Side-chain requirements for a nanobody against a Haliotis caspase-2-like protein

This site on a caspase-2-like protein from Haliotis mixes nonpolar helical side chains with a glutamate-rich loop. A binder has to cover the former while accommodating charges and backbone groups that would otherwise interact with water.

Target sequence: MEAVHRDILRKNHSCLVQAIKHVEEVVDKLVQFEVLTIFMKAEIIEKPRTFFDRVRALLDTLPRRGPQAYTLFCKALEECGEIQAMTLLGLETEYPHGHDDLGGYLCMDSIPLRPRTQFKSGSIPFSLGLCR

Starting nanobody (VHH) sequence: QVQLQESGGGLVQPGGSLRLSCAASGSTRYIFEMGWYRQVPGKERELVATITNLGLTNFADSARGRFTISRGNAKNTVYLQMNNLKPEDTAVYYCWSENYRTGTGGTWGQGTQVTVSS

Here is the predicted structure of the unmutated complex.
Amino acid sequence: MEAVHRDILRKNHSCLVQAIKHVEEVVDKLVQFEVLTIFMKAEIIEKPRTFFDRVRALLDTLPRRGPQAYTLFCKALEECGEIQAMTLLGLETEYPHGHDDLGGYLCMDSIPLRPRTQFKSGSIPFSLGLCR
Amino acid sequence: QVQLQESGGGLVQPGGSLRLSCAASGSTRYIFEMGWYRQVPGKERELVATITNLGLTNFADSARGRFTISRGNAKNTVYLQMNNLKPEDTAVYYCWSENYRTGTGGTWGQGTQVTVSS
Repeated sequence: MEAVHRDILRKNHSCLVQAIKHVEEVVDKLVQFEVLTIFMKAEIIEKPRTFFDRVRALLDTLPRRGPQAYTLFCKALEECGEIQAMTLLGLETEYPHGHDDLGGYLCMDSIPLRPRTQFKSGSIPFSLGLCR
Repeated sequence: QVQLQESGGGLVQPGGSLRLSCAASGSTRYIFEMGWYRQVPGKERELVATITNLGLTNFADSARGRFTISRGNAKNTVYLQMNNLKPEDTAVYYCWSENYRTGTGGTWGQGTQVTVSS
């Protein structure tokens, strides 16, 4: 992973731990993308005792997973509808800034379940310090 | 489906300056990094500078301190300000963008020639 991408993950570590809602689905995508192995999935999902420790294990593993790991992590977040994590990374989303949207819980194709209308609200310019 | 359009290349004397511009069009929503690479004939493309969607920059050692990189207001344009140009900066300069939806490798522009006459 490039140093600038490692810096992004390091600076947003605590916020990402709070923002990721479906860590096992994200890890499954990263296994599919060959960023993680099945052995690494077991270490990330099965060994930690808490949900937050699973997210920490994922974020601590990614910097060691090659030059494409950050790009494919962003792709996995988008395919899993991890809207809060995407906003922290400055990534645009197709869903309104909100919660409980069906797209946010489905690690499916990037086809939205709602009519494509306008991009809004996902453009919050920076972290508001909500993750302190 | 991202297209990159470079501009601003040309001929300049040693010690001169050029500003390269690159505009991205198409599916630009998923771009999280843009930048510039250069290629001298017979050599591999090499990094010059990149900038992330969060404003973090990376420079090759040869560019650090002489070149600056910035993004436009809409984040679909990247600029490379090249100062104190040297004959060894002569190359084709390629705009590059990375898109997280299309996978790795990024998208390249067609390139713009920069020539620094000695």

Every structure and outcome described here is computed, and none is measured. Residues are numbered sequentially along each chain, not by an antibody scheme. All mutations are in the binder, and each variant is built on and compared with the best design so far.

If the binder takes on N58Q, its engagement with the target will likely be enhanced. Both asparagine and glutamine at this CDR2 position only graze target E2 and V4, so the local contacts do not explain the gain. Elsewhere, binder R101 comes to rest against target E78. N58Q is carried forward.

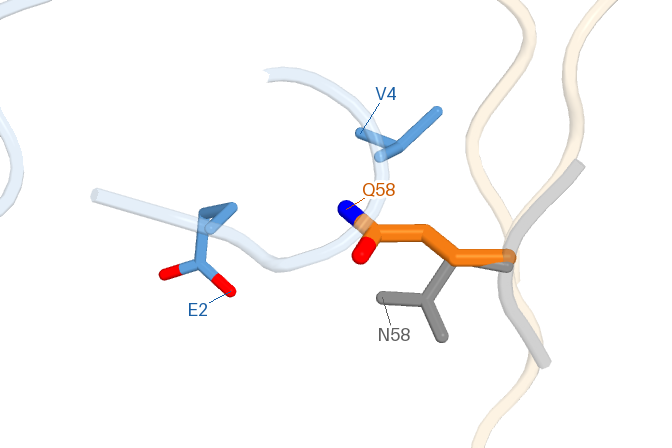
N58Q beside target E2 and V4, with the old side chain gray, the new one orange and target residues blue. Each close-up shows one of several predicted models, with close polar atoms joined by dashes; the discussion ignores those that don't recur across predictions.

For G105I, the prediction is a large setback. This CDR3 glycine lightly touches target Q68, whereas isoleucine finds no lasting contact. The binder shifts, and its R101 no longer lies against target E78. A branched side chain may not fit the space or backbone shape here. G105 stays.

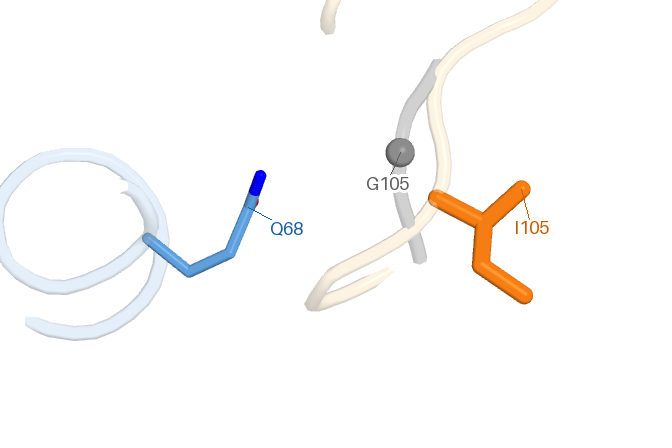
G105I near target Q68.

If L54W and Y100V are applied together, predicted binding goes down sharply. Binder L54 in CDR2 sits against target I8 and L89. Binder Y100 in CDR3 spans target C74, E78, M86 and L91 and hydrogen-bonds to the E92 backbone. The variant cannot be placed reliably and is dropped. Tryptophan may crowd one patch while valine underfills the other, but the effects are not separated.

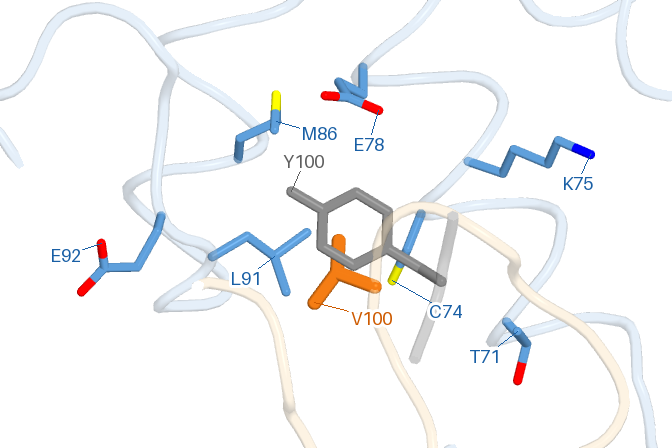
Y100V laid onto the earlier pose, among target C74, E78, M86, L91 and E92.

For the variant with F32L and N53D, the expected strength of binding shrinks greatly. The ring of binder F32 in CDR1 lies against target Y70 and T71, while binder N53 in CDR2 hydrogen-bonds to the backbone of target L89 and G90. No dependable arrangement emerges after the change. Leucine lacks a flat ring, and aspartate cannot donate a side-chain hydrogen bond, so either could be responsible. Neither is kept.

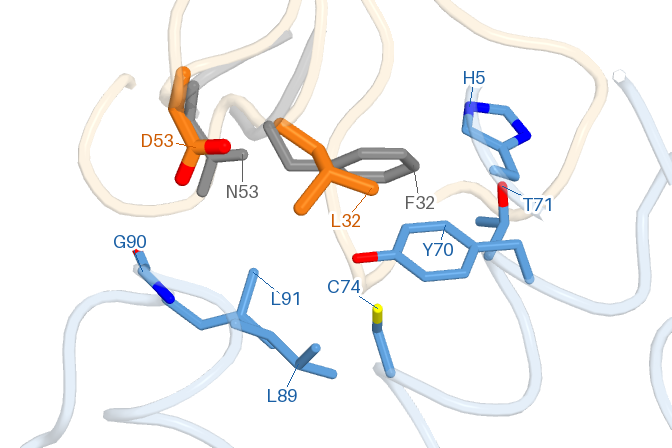
F32L and N53D laid onto the earlier pose, near target Y70, T71, L89 and G90.

With F32A and Y100F, engagement will likely be severely impaired. Alanine removes the ring that meets target Y70 and T71, and phenylalanine removes the hydroxyl available to the target E92 backbone. The complex is too uncertain to show new contacts. Losing the ring is the larger chemical change, although this pair alone cannot assign the cause. The variant is discarded.

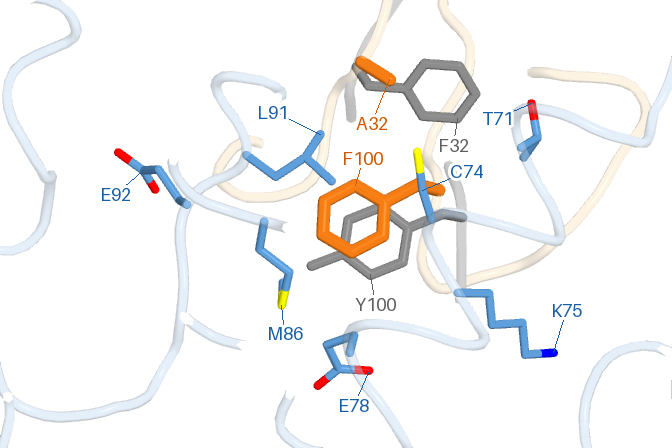
Y100F and F32A, with target T71, C74, E78, L91 and E92.

The computed result for Y30F with E33Q is a setback. In CDR1, position 30 makes only glancing contact with either ring. Binder Q33 keeps the hydrogen bond to target H5 and adds one to E2, and binder R29 gains a salt bridge with target E94. However, binder E98 now lies close to target E2, and repulsion between them may outweigh those gains. Both mutations are dropped.

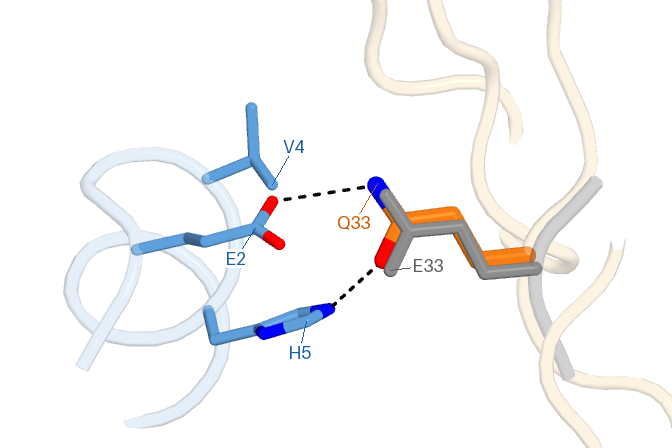
E33Q beside target E2, V4 and H5.

If Y100F and G103A are applied, modelled binding goes up. Binder F100 loses the backbone hydrogen bond to target E92 but still covers C74, E78, M86 and L91. Also in CDR3, position 103 goes from brushing target Q68 and T71 to resting against L72. This added nonpolar contact may explain the gain, which comes even though binder R101 loses its packing against target E78. Both mutations are carried forward, with neither tested alone.

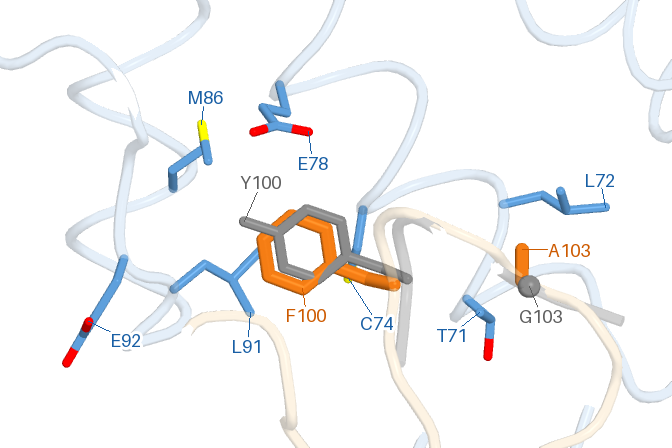
Y100F and G103A among target L72, C74, E78, M86 and L91.

For the variant with L56G and F100Y, predicted binding weakens greatly. Binder L56 in CDR2 covers target V4 and I8, and glycine holds no steady contact there. The binder moves, leaving the restored Y100 only skimming target K75 and E78. Since tyrosine fits in earlier designs, loss of the leucine is the likelier cause. The best design so far is unchanged.

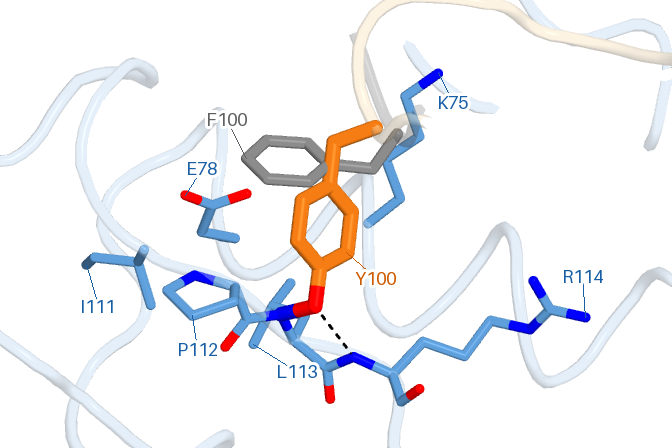
F100Y with the old binder laid onto the new pose, near target K75, E78 and I111 to R114.

If the binder takes on N53K and F100Y, its engagement will likely be much impaired. Binder K53 forms a salt bridge with target E92 in place of the hydrogen bonding to the L89 and G90 backbone. Binder Y100 regains its bond to the target E92 backbone but loses M86. Nearby, binder L54 and L56 pick up target G90 and D7, respectively, while binder T52 loses target V4. A charge pair on a flexible lysine may be a poor substitute for a short amide that holds the backbone. The variant is set aside.

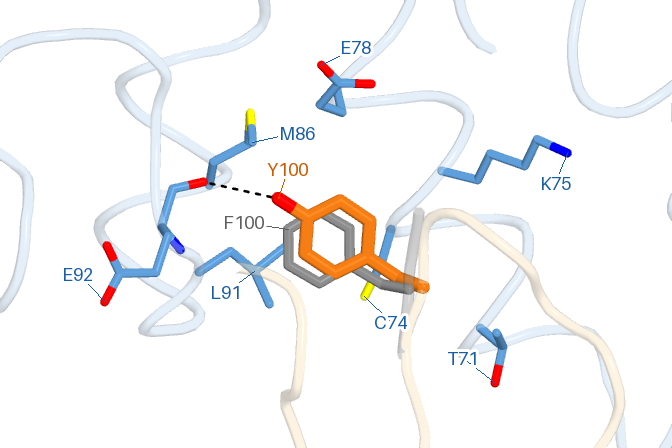
F100Y among target C74, E78, M86, L91 and E92.

For E33Q with L56A, the prediction is a large setback. Binder Q33 here loses the hydrogen bond to target H5, and A56 scarcely reaches V4, where leucine covers both V4 and I8. A hydrogen bond gained between binder E98 and target T71 does not compensate. The result is consistent with a need for nonpolar bulk at position 56, though E33Q may contribute. Neither is kept.

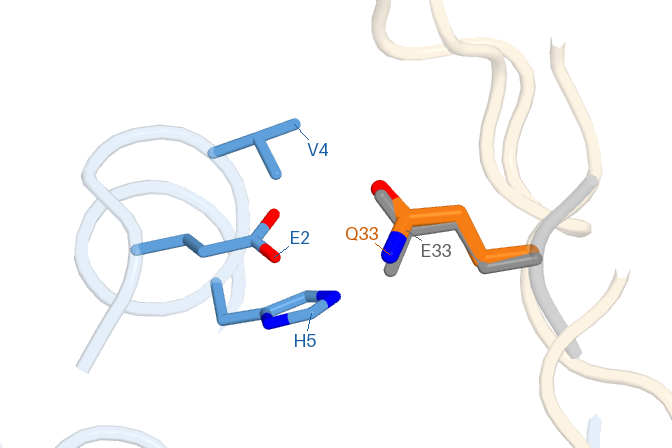
E33Q with target E2, V4 and H5.

If T52S alone is applied, computed binding goes down steeply. Binder T52 in CDR2 nestles against target V4 and I8, and the serine variant has no reliable placement. Serine retains the hydroxyl but lacks the methyl group, which suggests that threonine's packing or its stiffening of the loop matters. T52 stays.

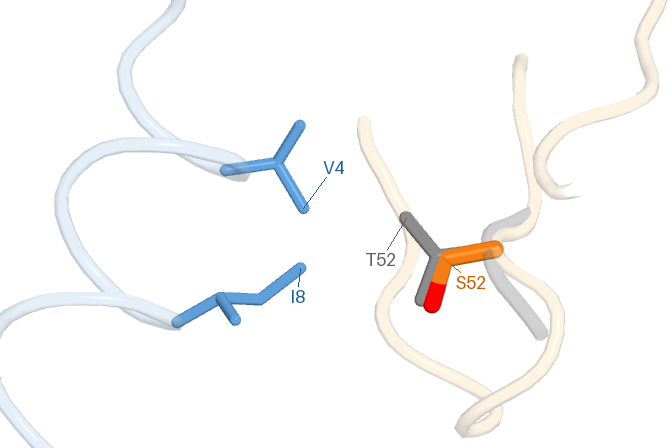
T52S laid onto the earlier pose, beside target V4 and I8.

For the variant with L56M and T57L, the expected strength of binding shrinks greatly. Beforehand, binder L56 covers target V4 and I8, while T57 only grazes V4. The new complex is too uncertain to interpret. Flexible methionine may fit less well than branched leucine, or L57 may disturb CDR2. The pair is discarded.

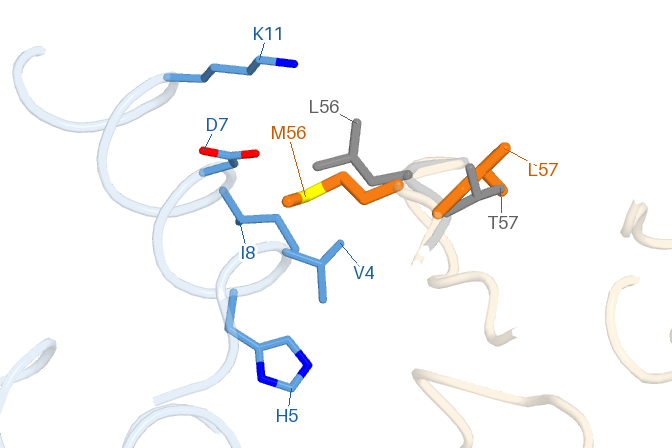
L56M and T57L laid onto the earlier pose, near target V4, D7, I8 and K11.

With T52G and F100Y, engagement will likely be strongly impaired. Glycine gives up the contact with target V4 and I8, the binder shifts, and its R101 loses a salt bridge to target E94. Binder Y100 still meets target C74, E78 and L91 and bonds to the E92 backbone. Together with T52S, this points to the missing threonine as the probable cause. The variant is dropped.

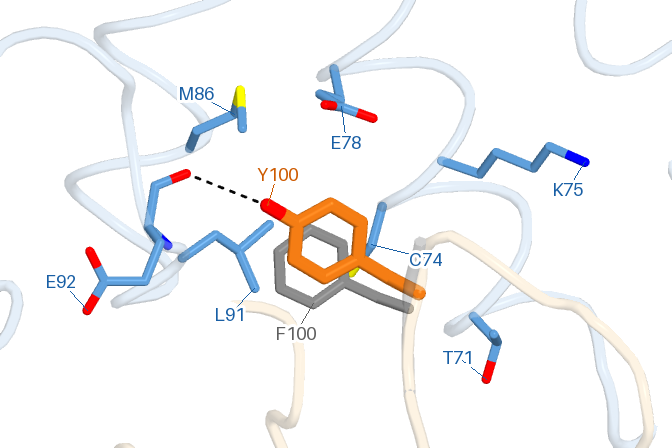
F100Y beside target C74, E78, L91 and E92.

The modelled result for R29E with G105E is a large setback. Binder R29 in CDR1 lies along target E92 and hydrogen-bonds to the T93 backbone, while binder G105 sits at the edge of target Q68. No trustworthy complex is obtained with the glutamates. E29 may be repelled by the acidic target loop, and position 105 may tolerate side chains poorly, as G105I suggests. Neither is retained.

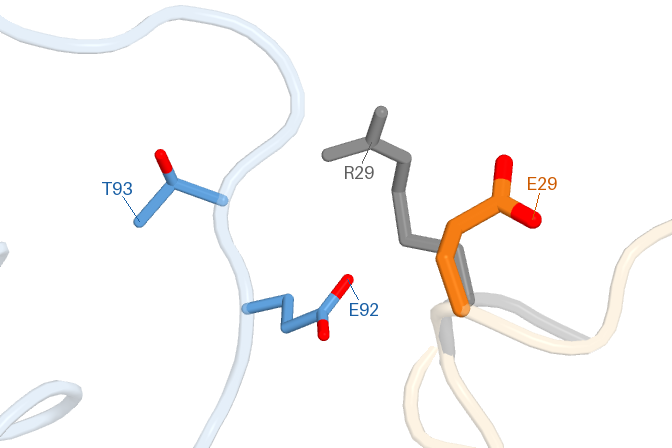
R29E laid onto the earlier pose, beside target E92 and T93.

If Y30G and F100Y are applied, predicted binding goes up. Position 30 gives up a hydrogen bond to target E94 and only brushes E92. Binder Y100 keeps target C74, E78 and L91, trades M86 for T71, and now hydrogen-bonds to E78. Binder R101 leaves its salt bridge with target E94 and settles against E78. Glycine may let the loops adjust around that glutamate, but neither mutation is isolated. Both are kept.

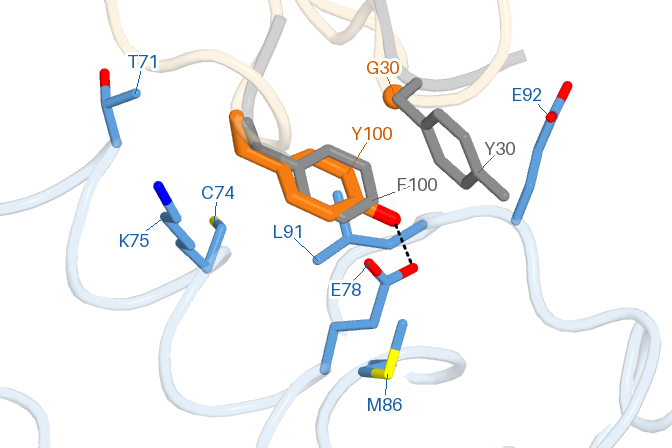
F100Y and Y30G, with target T71, C74, E78, L91 and E92.

This variant is the best overall. It differs from the start by Y30G, N58Q and G103A, with position 100 back at tyrosine, and is predicted to bind far better. In its confidently modelled interface, binder R101 forms a salt bridge with target E78, and the backbone of binder A103 hydrogen-bonds to target Q68.

Final sequence: QVQLQESGGGLVQPGGSLRLSCAASGSTRGIFEMGWYRQVPGKERELVATITNLGLTQFADSARGRFTISRGNAKNTVYLQMNNLKPEDTAVYYCWSENYRTATGGTWGQGTQVTVSS

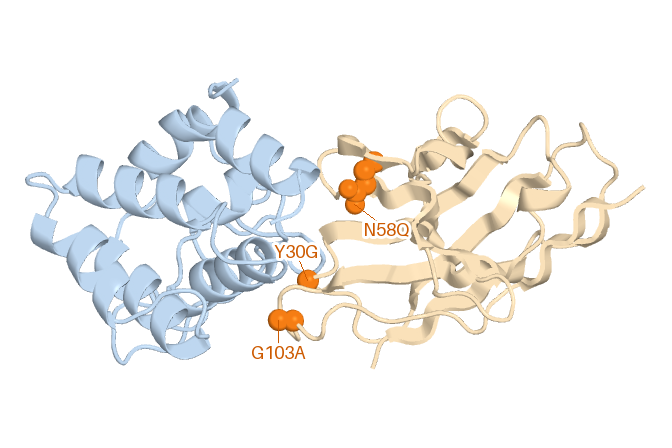
The final complex, with the target pale blue, the binder pale orange and side chains that differ from the start as orange spheres.

The predictions favor a binder that covers target V4, I8 and L89 with the branched side chains of T52, L54 and L56, and that holds the target L89 and G90 backbone with the amide of N53. They favor aromatic rings at binder position 32, against target Y70 and T71, and at position 100, where tyrosine or phenylalanine can cover target C74, E78 and L91. The preferred polar pairs are binder E33 with target H5 and binder R101 with a target glutamate. Glutamine at binder position 58 and small residues at 30, 103 and 105 complete the favored design. The predictions argue most directly against trimming T52 or placing a bulky residue at 105. On the evidence of paired mutations, they also disfavor shortening L56, removing the ring at 32 or 100, neutralizing E33, charging position 53 and putting an acid at 29.